# Reading a nanobody interface with a YjgF-like protein

The target was a YjgF-like protein from the leotiomyceta fungi. Its site consisted mostly of loops near the two ends of the chain, with a little strand and helix.

Target sequence: MSKATRIPIRTQKAPLPPPFLSQGIVVGDMVFCSGQVGVNPATGKMVEGSIQERTKQILKNLGAVLEAGGSSLQDAVKMNIFLADMNDFAAVNEVYSSFFADPKPARTCVAVKTLPMGTDVEIECAGVVSSVPTRGSRL

Starting nanobody (VHH): QLQLVESGGGLVQAGGSMRLSCAASGFIDKYNMGWHRQAPGKQRELVAKIWQKTTKYDDSVKGRFTISRDNTKNTVYLQMNSLKVEDTAVYYCAAEDTKEPDGEDYWGQGTQVTVSS

Predicted starting complex, target first:
């Protein structure tokens, strides 16, 4: 068995990463995604409004990173949700539940003291590779 | 710059088997590796792709062809079984970088496969 190579993901369909992390890493048949906050990749700005709108943007960003690695949200195995206030649990779940069919990924949700950019929700995840990714290529 | 060199092509009778190899000049781990073919007078078409352990095949070769990779040898293989005359083509190895926007793709020079009836 060869040593598994860690392959950094870079896609423009999610916010581009700062210089000190990767959007995600492919290793073996797994994709590990960095935590996402509700930044719109097209504008580079935090989505305004409700936590539901930020959660939706986060899940789209994670989906894009997973897909660039050959995975998808439906291939997610673990989701970690970090909230600034646990009173937002129901609001986040309202959006979250619409993104996943059975089987649902395993999940942790906890409250934290602060999050990057002062936001109210951050999510990270891991998924399994199940498809061949496409980068503008033709079959 | 990644260089790809195909080998293993030649003449084979219909119903026979052949294994193509694609030797890369460097690490192939990060590439979506594939085999394409171009028959006389036709457009180049995808035969098979491999990403990590996941594979994708053109419908015309499913169940007959198997793509595999050995990252320790920087080599990709195409095992071709139950060959048909219509499999006659030049076979090309390709490496597709998944990185956006700056990823580059690389191609080999090709190896001829001729299936005789």
């Amino acid at each position: 068995m060869s040593k598994a190579t860690r392959i950094p993901i870079r896609t423009q369909k999610a916010p581009l990463p700062p210089p000190f992390l990767s959007q995600g890493i492919v290793v073996g048949d797994m994709v590990f995604c960095s935590g996402q906050v509700g930044v719109n990749p097209a504008t580079g700005k935090m989505v305004e409004g409700s936590i539901q709108e930020r959660t939706k943007q986060i899940l789209k960003n994670l989906g894009a990173v997973l897909e660039a690695g050959g995975s998808s949200l439906q291939d997610a195995v673990k989701m970690n949700i970090f909230l600034a206030d646990m009173n937002d649990f129901a609001a986040v779940n309202e959006v979250y539940s619409s993104f996943f069919a059975d089987p649902k990924p395993a999940r942790t949700c906890v409250a934290v003291k602060t999050l990057p950019m002062g936001t109210d929700v951050e999510i990270e995840c891991a998924g399994v590779v199940s498809s061949v990714p496409t980068r503008g290529s033709r079959l | 710059q990644l260089q790809l060199v195909e080998s293993g092509g030649g003449l084979v009778q219909a119903g026979g088997s052949m294994r193509l190899s694609c030797a890369a000049s460097g690490f192939i781990d990060k590439y979506n590796m594939g085999w394409h073919r171009q028959a006389p007078g036709k457009q180049r078409e995808l035969v098979a792709k491999i990403w990590q352990k996941t594979t994708k095949y053109d419908d015309s070769v499913k169940g007959r062809f198997t793509i595999s990779r050995d990252n320790t040898k920087n080599t990709v293989y195409l095992q071709m079984n139950s060959l048909k005359v219509e499999d006659t083509a030049v076979y090309y190895c390709a490496a597709e970088d998944t990185k956006e926007p700056d990823g580059e793709d690389y191609w080999g020079q090709g190896t001829q496969v001729t299936v005789s009836s």

Every structure and shift in binding described here came from a computational model, with nothing measured. Residues are numbered sequentially along each chain, not by an antibody scheme, and belong to the binder unless assigned to the target. Each variant was compared with the parent sequence, meaning the best design up to that point.

## Around the three binding loops

T54M/T98V altered CDR2's T54, which rested on target S131 and V132, and CDR3's T98, which grazed target R10, A68, P133 and R135. The variant ranked far worse. The model could not place it reliably; methionine may have been too long, but neither change was tested alone.

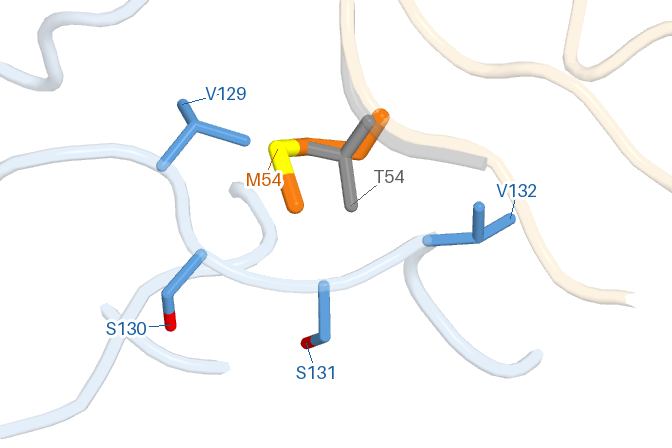
T54M is shown beside target V129 to V132, with the old side chain gray, the new one orange and target residues blue. In every panel, a dashed line is a polar contact in that particular model; the text counts only contacts that most of the models share.

D29S/E96D shortened two acidic residues: D29 in CDR1, which hydrogen-bonded to target T5, and E96 in CDR3, which just reached target R135. The pair was predicted to weaken binding greatly. No dependable pose emerged, perhaps because the shorter side chains fell short of their partners.

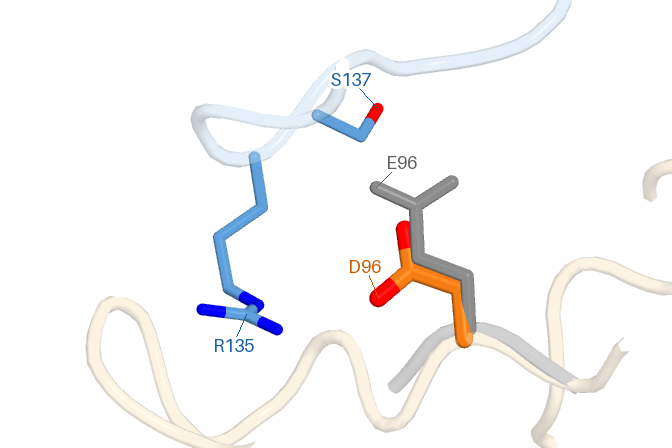
E96D is overlaid on the parent's pose near target R135 and S137.

T98V/P101V put valines in place of the lightly engaged T98 and of P101, which lay against target Q12. This variant ranked far better and became the parent sequence. V101 formed a backbone-to-backbone hydrogen bond with target R10 and packed along target R10 to Q12, while V98 made only glancing contacts. Unlike proline, valine has a backbone NH to donate, a plausible benefit, although either change could have contributed. Elsewhere, T54 gained a hydrogen bond to the target backbone, while N32 and E100 lost bonds to the backbone of target P133 and Q12, respectively.

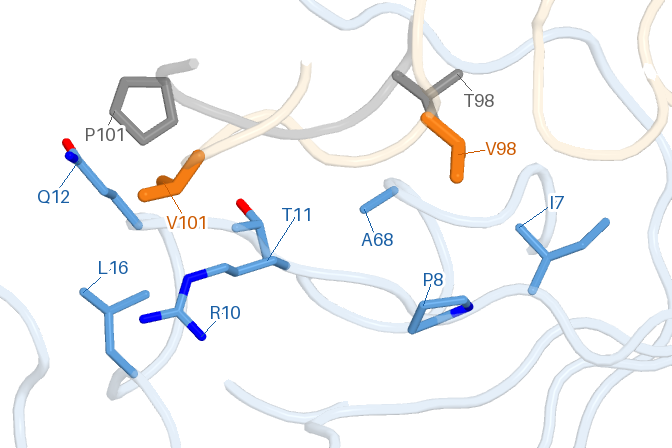
P101V and T98V appear with target I7, P8, R10, T11, Q12 and A68.

## CDR2 and the nonpolar patch

T54S/D97K changed T54, now lying along target V129 to S131, and D97, whose backbone hydrogen-bonded to target R135. The combination was computed to be highly unfavorable and gave no reliable complex. Serine lacks threonine's methyl group, and lysine may have been repelled by the arginine.

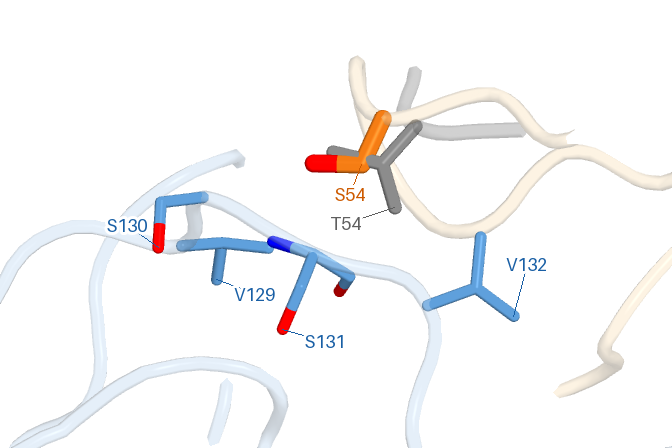
T54S is shown beside target V129 to V132.

In F27L/W51V, the original F27 had no steady partner, whereas W51 covered target I7, V26, G69, V132 and P133 and hydrogen-bonded to that glycine's backbone. By the model, this variant was much less likely to bind. Its placement was uncertain, probably because valine could neither span the patch nor replace the indole's hydrogen bond.

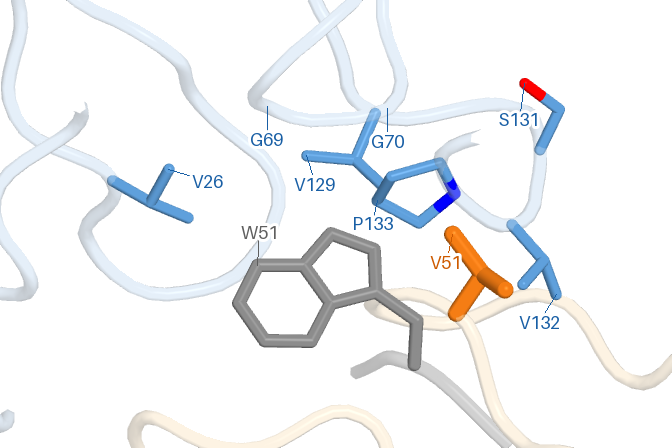
W51V is overlaid on the parent's pose near target V26, G69, V132 and P133.

W51Y/Q52D exchanged the same tryptophan along with Q52, which touched target V26 and V129. It ranked much worse, with no trustworthy pose. Tyrosine is aromatic but positions its hydrogen-bond donor differently, and aspartate may have been costly to bury beside valines.

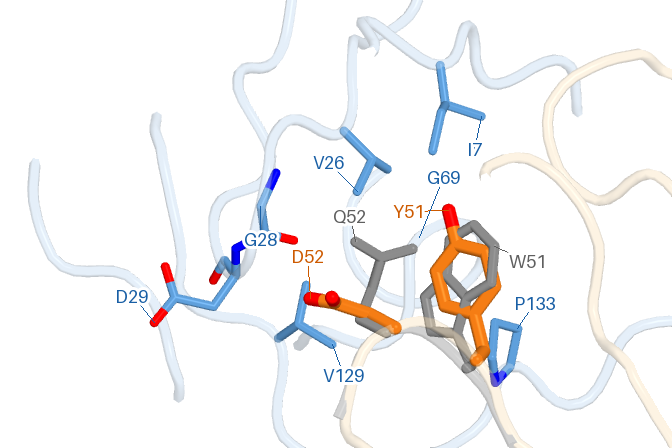
W51Y and Q52D are overlaid on the parent's pose near target I7, V26, G69, V129 and P133.

W51L/K99I replaced the patch-covering W51 and K99, which leaned on target P8 and R10. These changes were predicted to diminish binding sharply. The model found no convincing arrangement, suggesting that nonpolar character alone was insufficient at one or both positions.

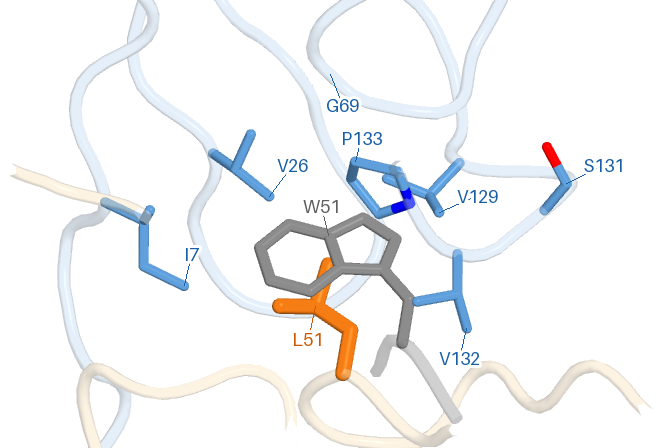
W51L appears among target I7, V26, G69, V132 and P133.

F27Y/T54I changed the unengaged F27 and T54, whose contacts included a hydrogen bond to the backbone of target S131. The variant ranked better, and both changes were carried forward. Y27 still had no steady partner, while I54 packed along target V129 to S131 without the hydrogen bond. Isoleucine keeps threonine's branch at the beta carbon and adds nonpolar surface, which may have suited this stretch, though a contribution from Y27 could not be excluded.

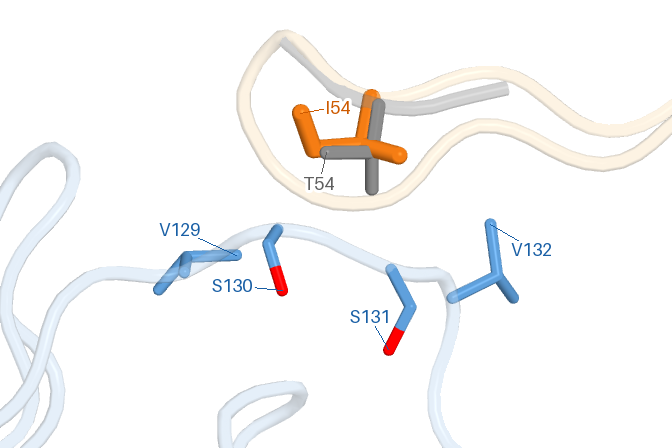
T54I is shown against target V129 to V132.

## CDR3 and the target's arginines

Q52N/K99S trimmed Q52, then touching target V26, and K99, still against target P8 and R10. Predicted binding weakened greatly, and no clear pose remained. Both replacements were polar but shorter, so reach may have mattered.

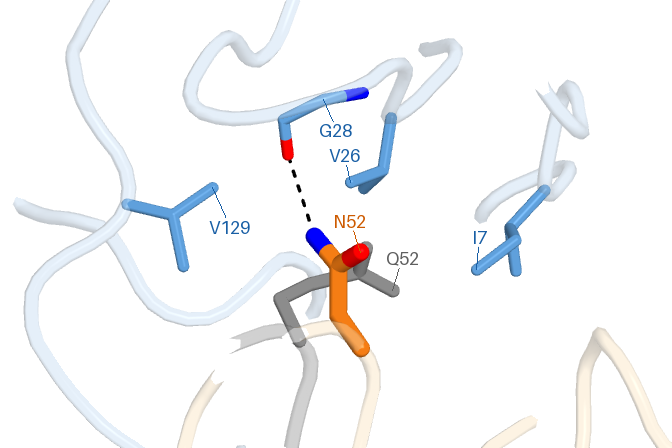
Q52N appears near target I7, V26, G28 and V129.

K99E/E100V reversed that lysine's charge and replaced E100, which paired backbones with target R10 and hydrogen-bonded to target T11. The result was computed to be strongly unfavorable. Without a reliable structure the cause was unclear, although a valine side chain cannot form glutamate's hydrogen bonds.

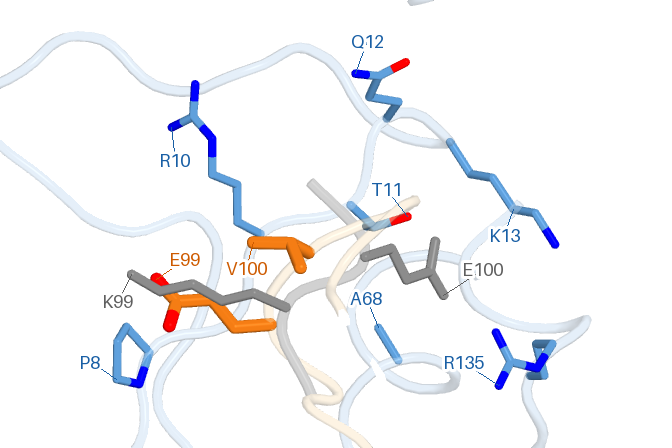
E100V and K99E are shown with target P8, R10, T11, Q12 and R135.

D105F replaced an aspartate that formed salt bridges with target R135 and R138. This single change ranked far worse. F105 only brushed target G136, and farther along the loop V101 and D102 lost packing against target T11 and R10, respectively. A neutral ring cannot balance the arginines' charge, so the missing salt bridges were the likely cause.

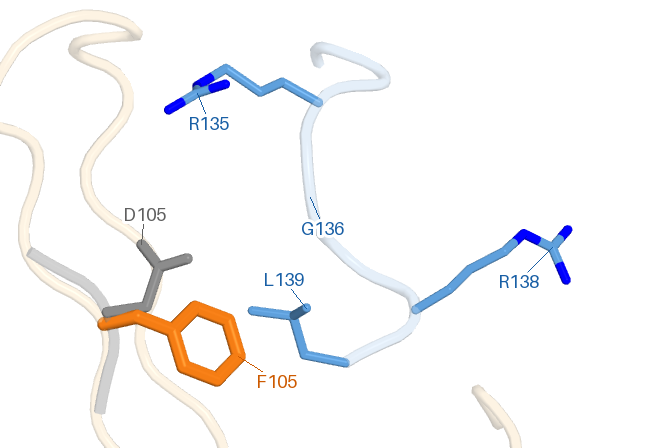
D105F appears beside target R135, G136, R138 and L139.

K56I/K99Q removed two lysines, K56 on target V132 and K99 on target P8 and R10. The model judged this variant far less likely to bind. I56 kept its partner, while Q99 retained target R10, lost target P8 and gained a hydrogen bond from its backbone to target R135. CDR2 gained some packing, but V101 and D102 lost the same contacts as with D105F, hinting at a less well seated CDR3.

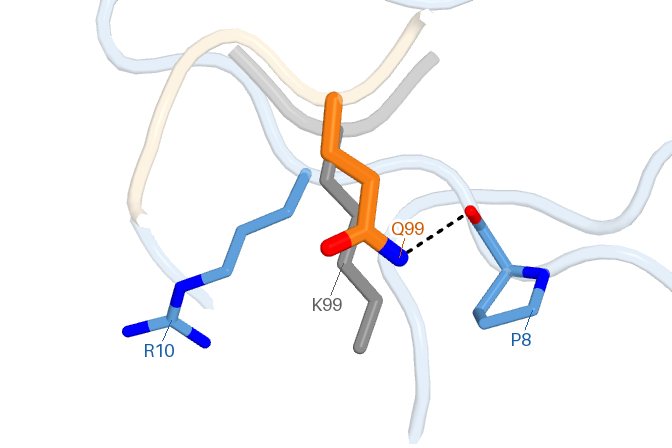
K99Q is shown with target P8 and R10.

## The nonpolar patch and its surroundings

W51Y/D102F changed the tryptophan on the patch and D102, which packed against target R10 and formed a salt bridge with it. The pair was predicted to diminish binding severely and could not be placed with confidence. Losing the indole, the charge pair or both could explain this.

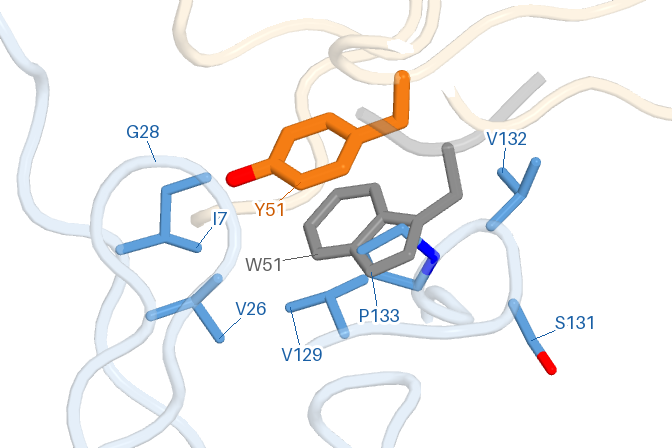
W51Y appears among target I7, V26, V129, V132 and P133.

I54L/V98T swapped I54, on target V129 to S131, for its isomer and reverted V98, which skimmed target I7, P8, A68 and P133. It ranked much worse. L54 kept the same partners and T98 remained peripheral, while Q52 lost its contact with target V26. These small differences did not explain so large a drop.

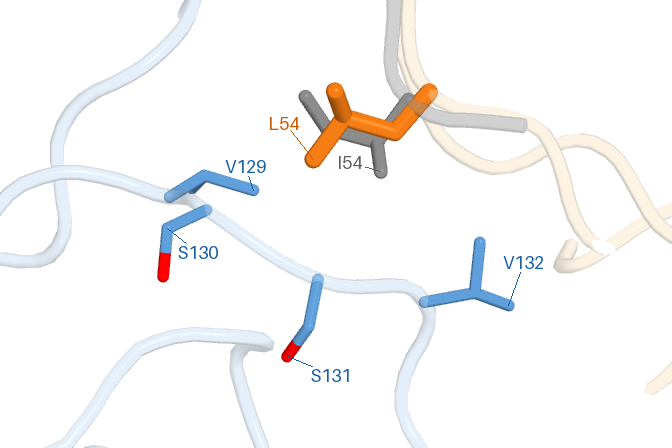
I54L is shown beside target V129 to V132.

Q52D/D102G altered Q52, against target V26, and D102, the salt-bridge partner of target R10. The changes were computed to be very unfavorable, leaving no dependable pose. Glycine removed the charge and may have loosened CDR3, while aspartate again may have been a poor neighbor for the target's valine.

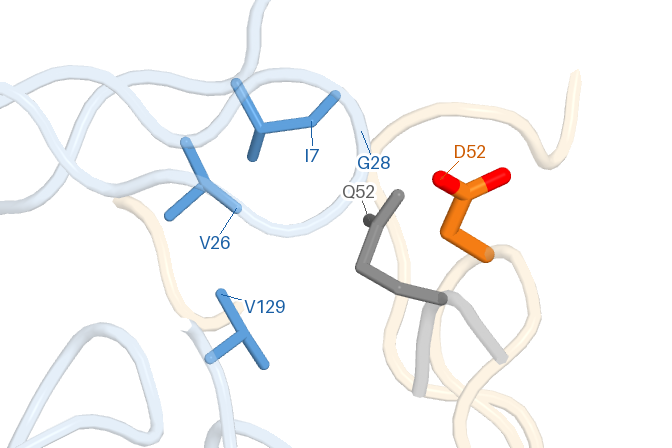
Q52D appears near target I7, V26, G28 and V129.

N32V replaced a CDR1 asparagine that only lightly touched target V132 and P133. The change was predicted to boost binding and was kept. V32 packed against target P133, although K56 lost its contact with target V132. A small nonpolar side chain probably matched the proline ring better than an amide did.

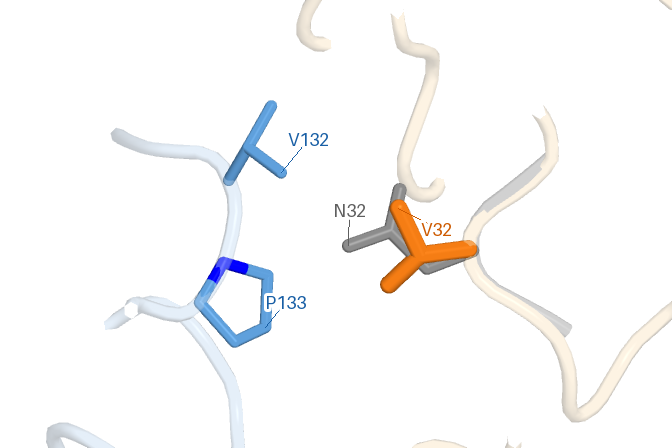
N32V is shown with target V132 and P133.

## The whole interface

The best design carried F27Y/N32V/T54I/T98V/P101V. It ranked far better than the start and had a confidently predicted interface.

Final sequence: QLQLVESGGGLVQAGGSMRLSCAASGYIDKYVMGWHRQAPGKQRELVAKIWQKITKYDDSVKGRFTISRDNTKNTVYLQMNSLKVEDTAVYYCAAEDVKEVDGEDYWGQGTQVTVSS

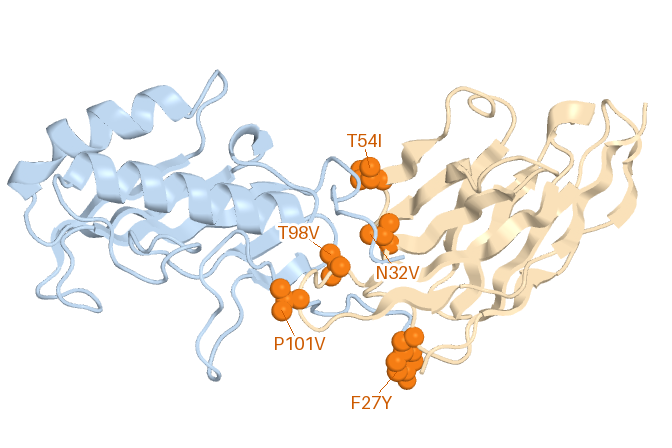
The final complex shows the target in pale blue and the binder in pale orange, with side chains that differ from the start as orange spheres.

The predictions favored a nonpolar center built on W51, covering target I7, V26, G69, V132 and P133. Around it they favored a small nonpolar residue at 32, glutamine at 52 and, more tentatively, a beta-branched nonpolar residue at 54. In CDR3 they favored E100 and V101 pairing backbones with target R10, accompanied by V98 and the long side chain of K99. Acidic residues met the arginines, with D102 at target R10, E96 at target R135, and D105 at target R135 and R138.

The predictions argued against shrinking W51, shortening Q52, replacing K99, keeping proline at 101 or removing the acids that faced arginines. Only positions 32 and 105 were changed alone, so the other preferences remained inferences from paired changes.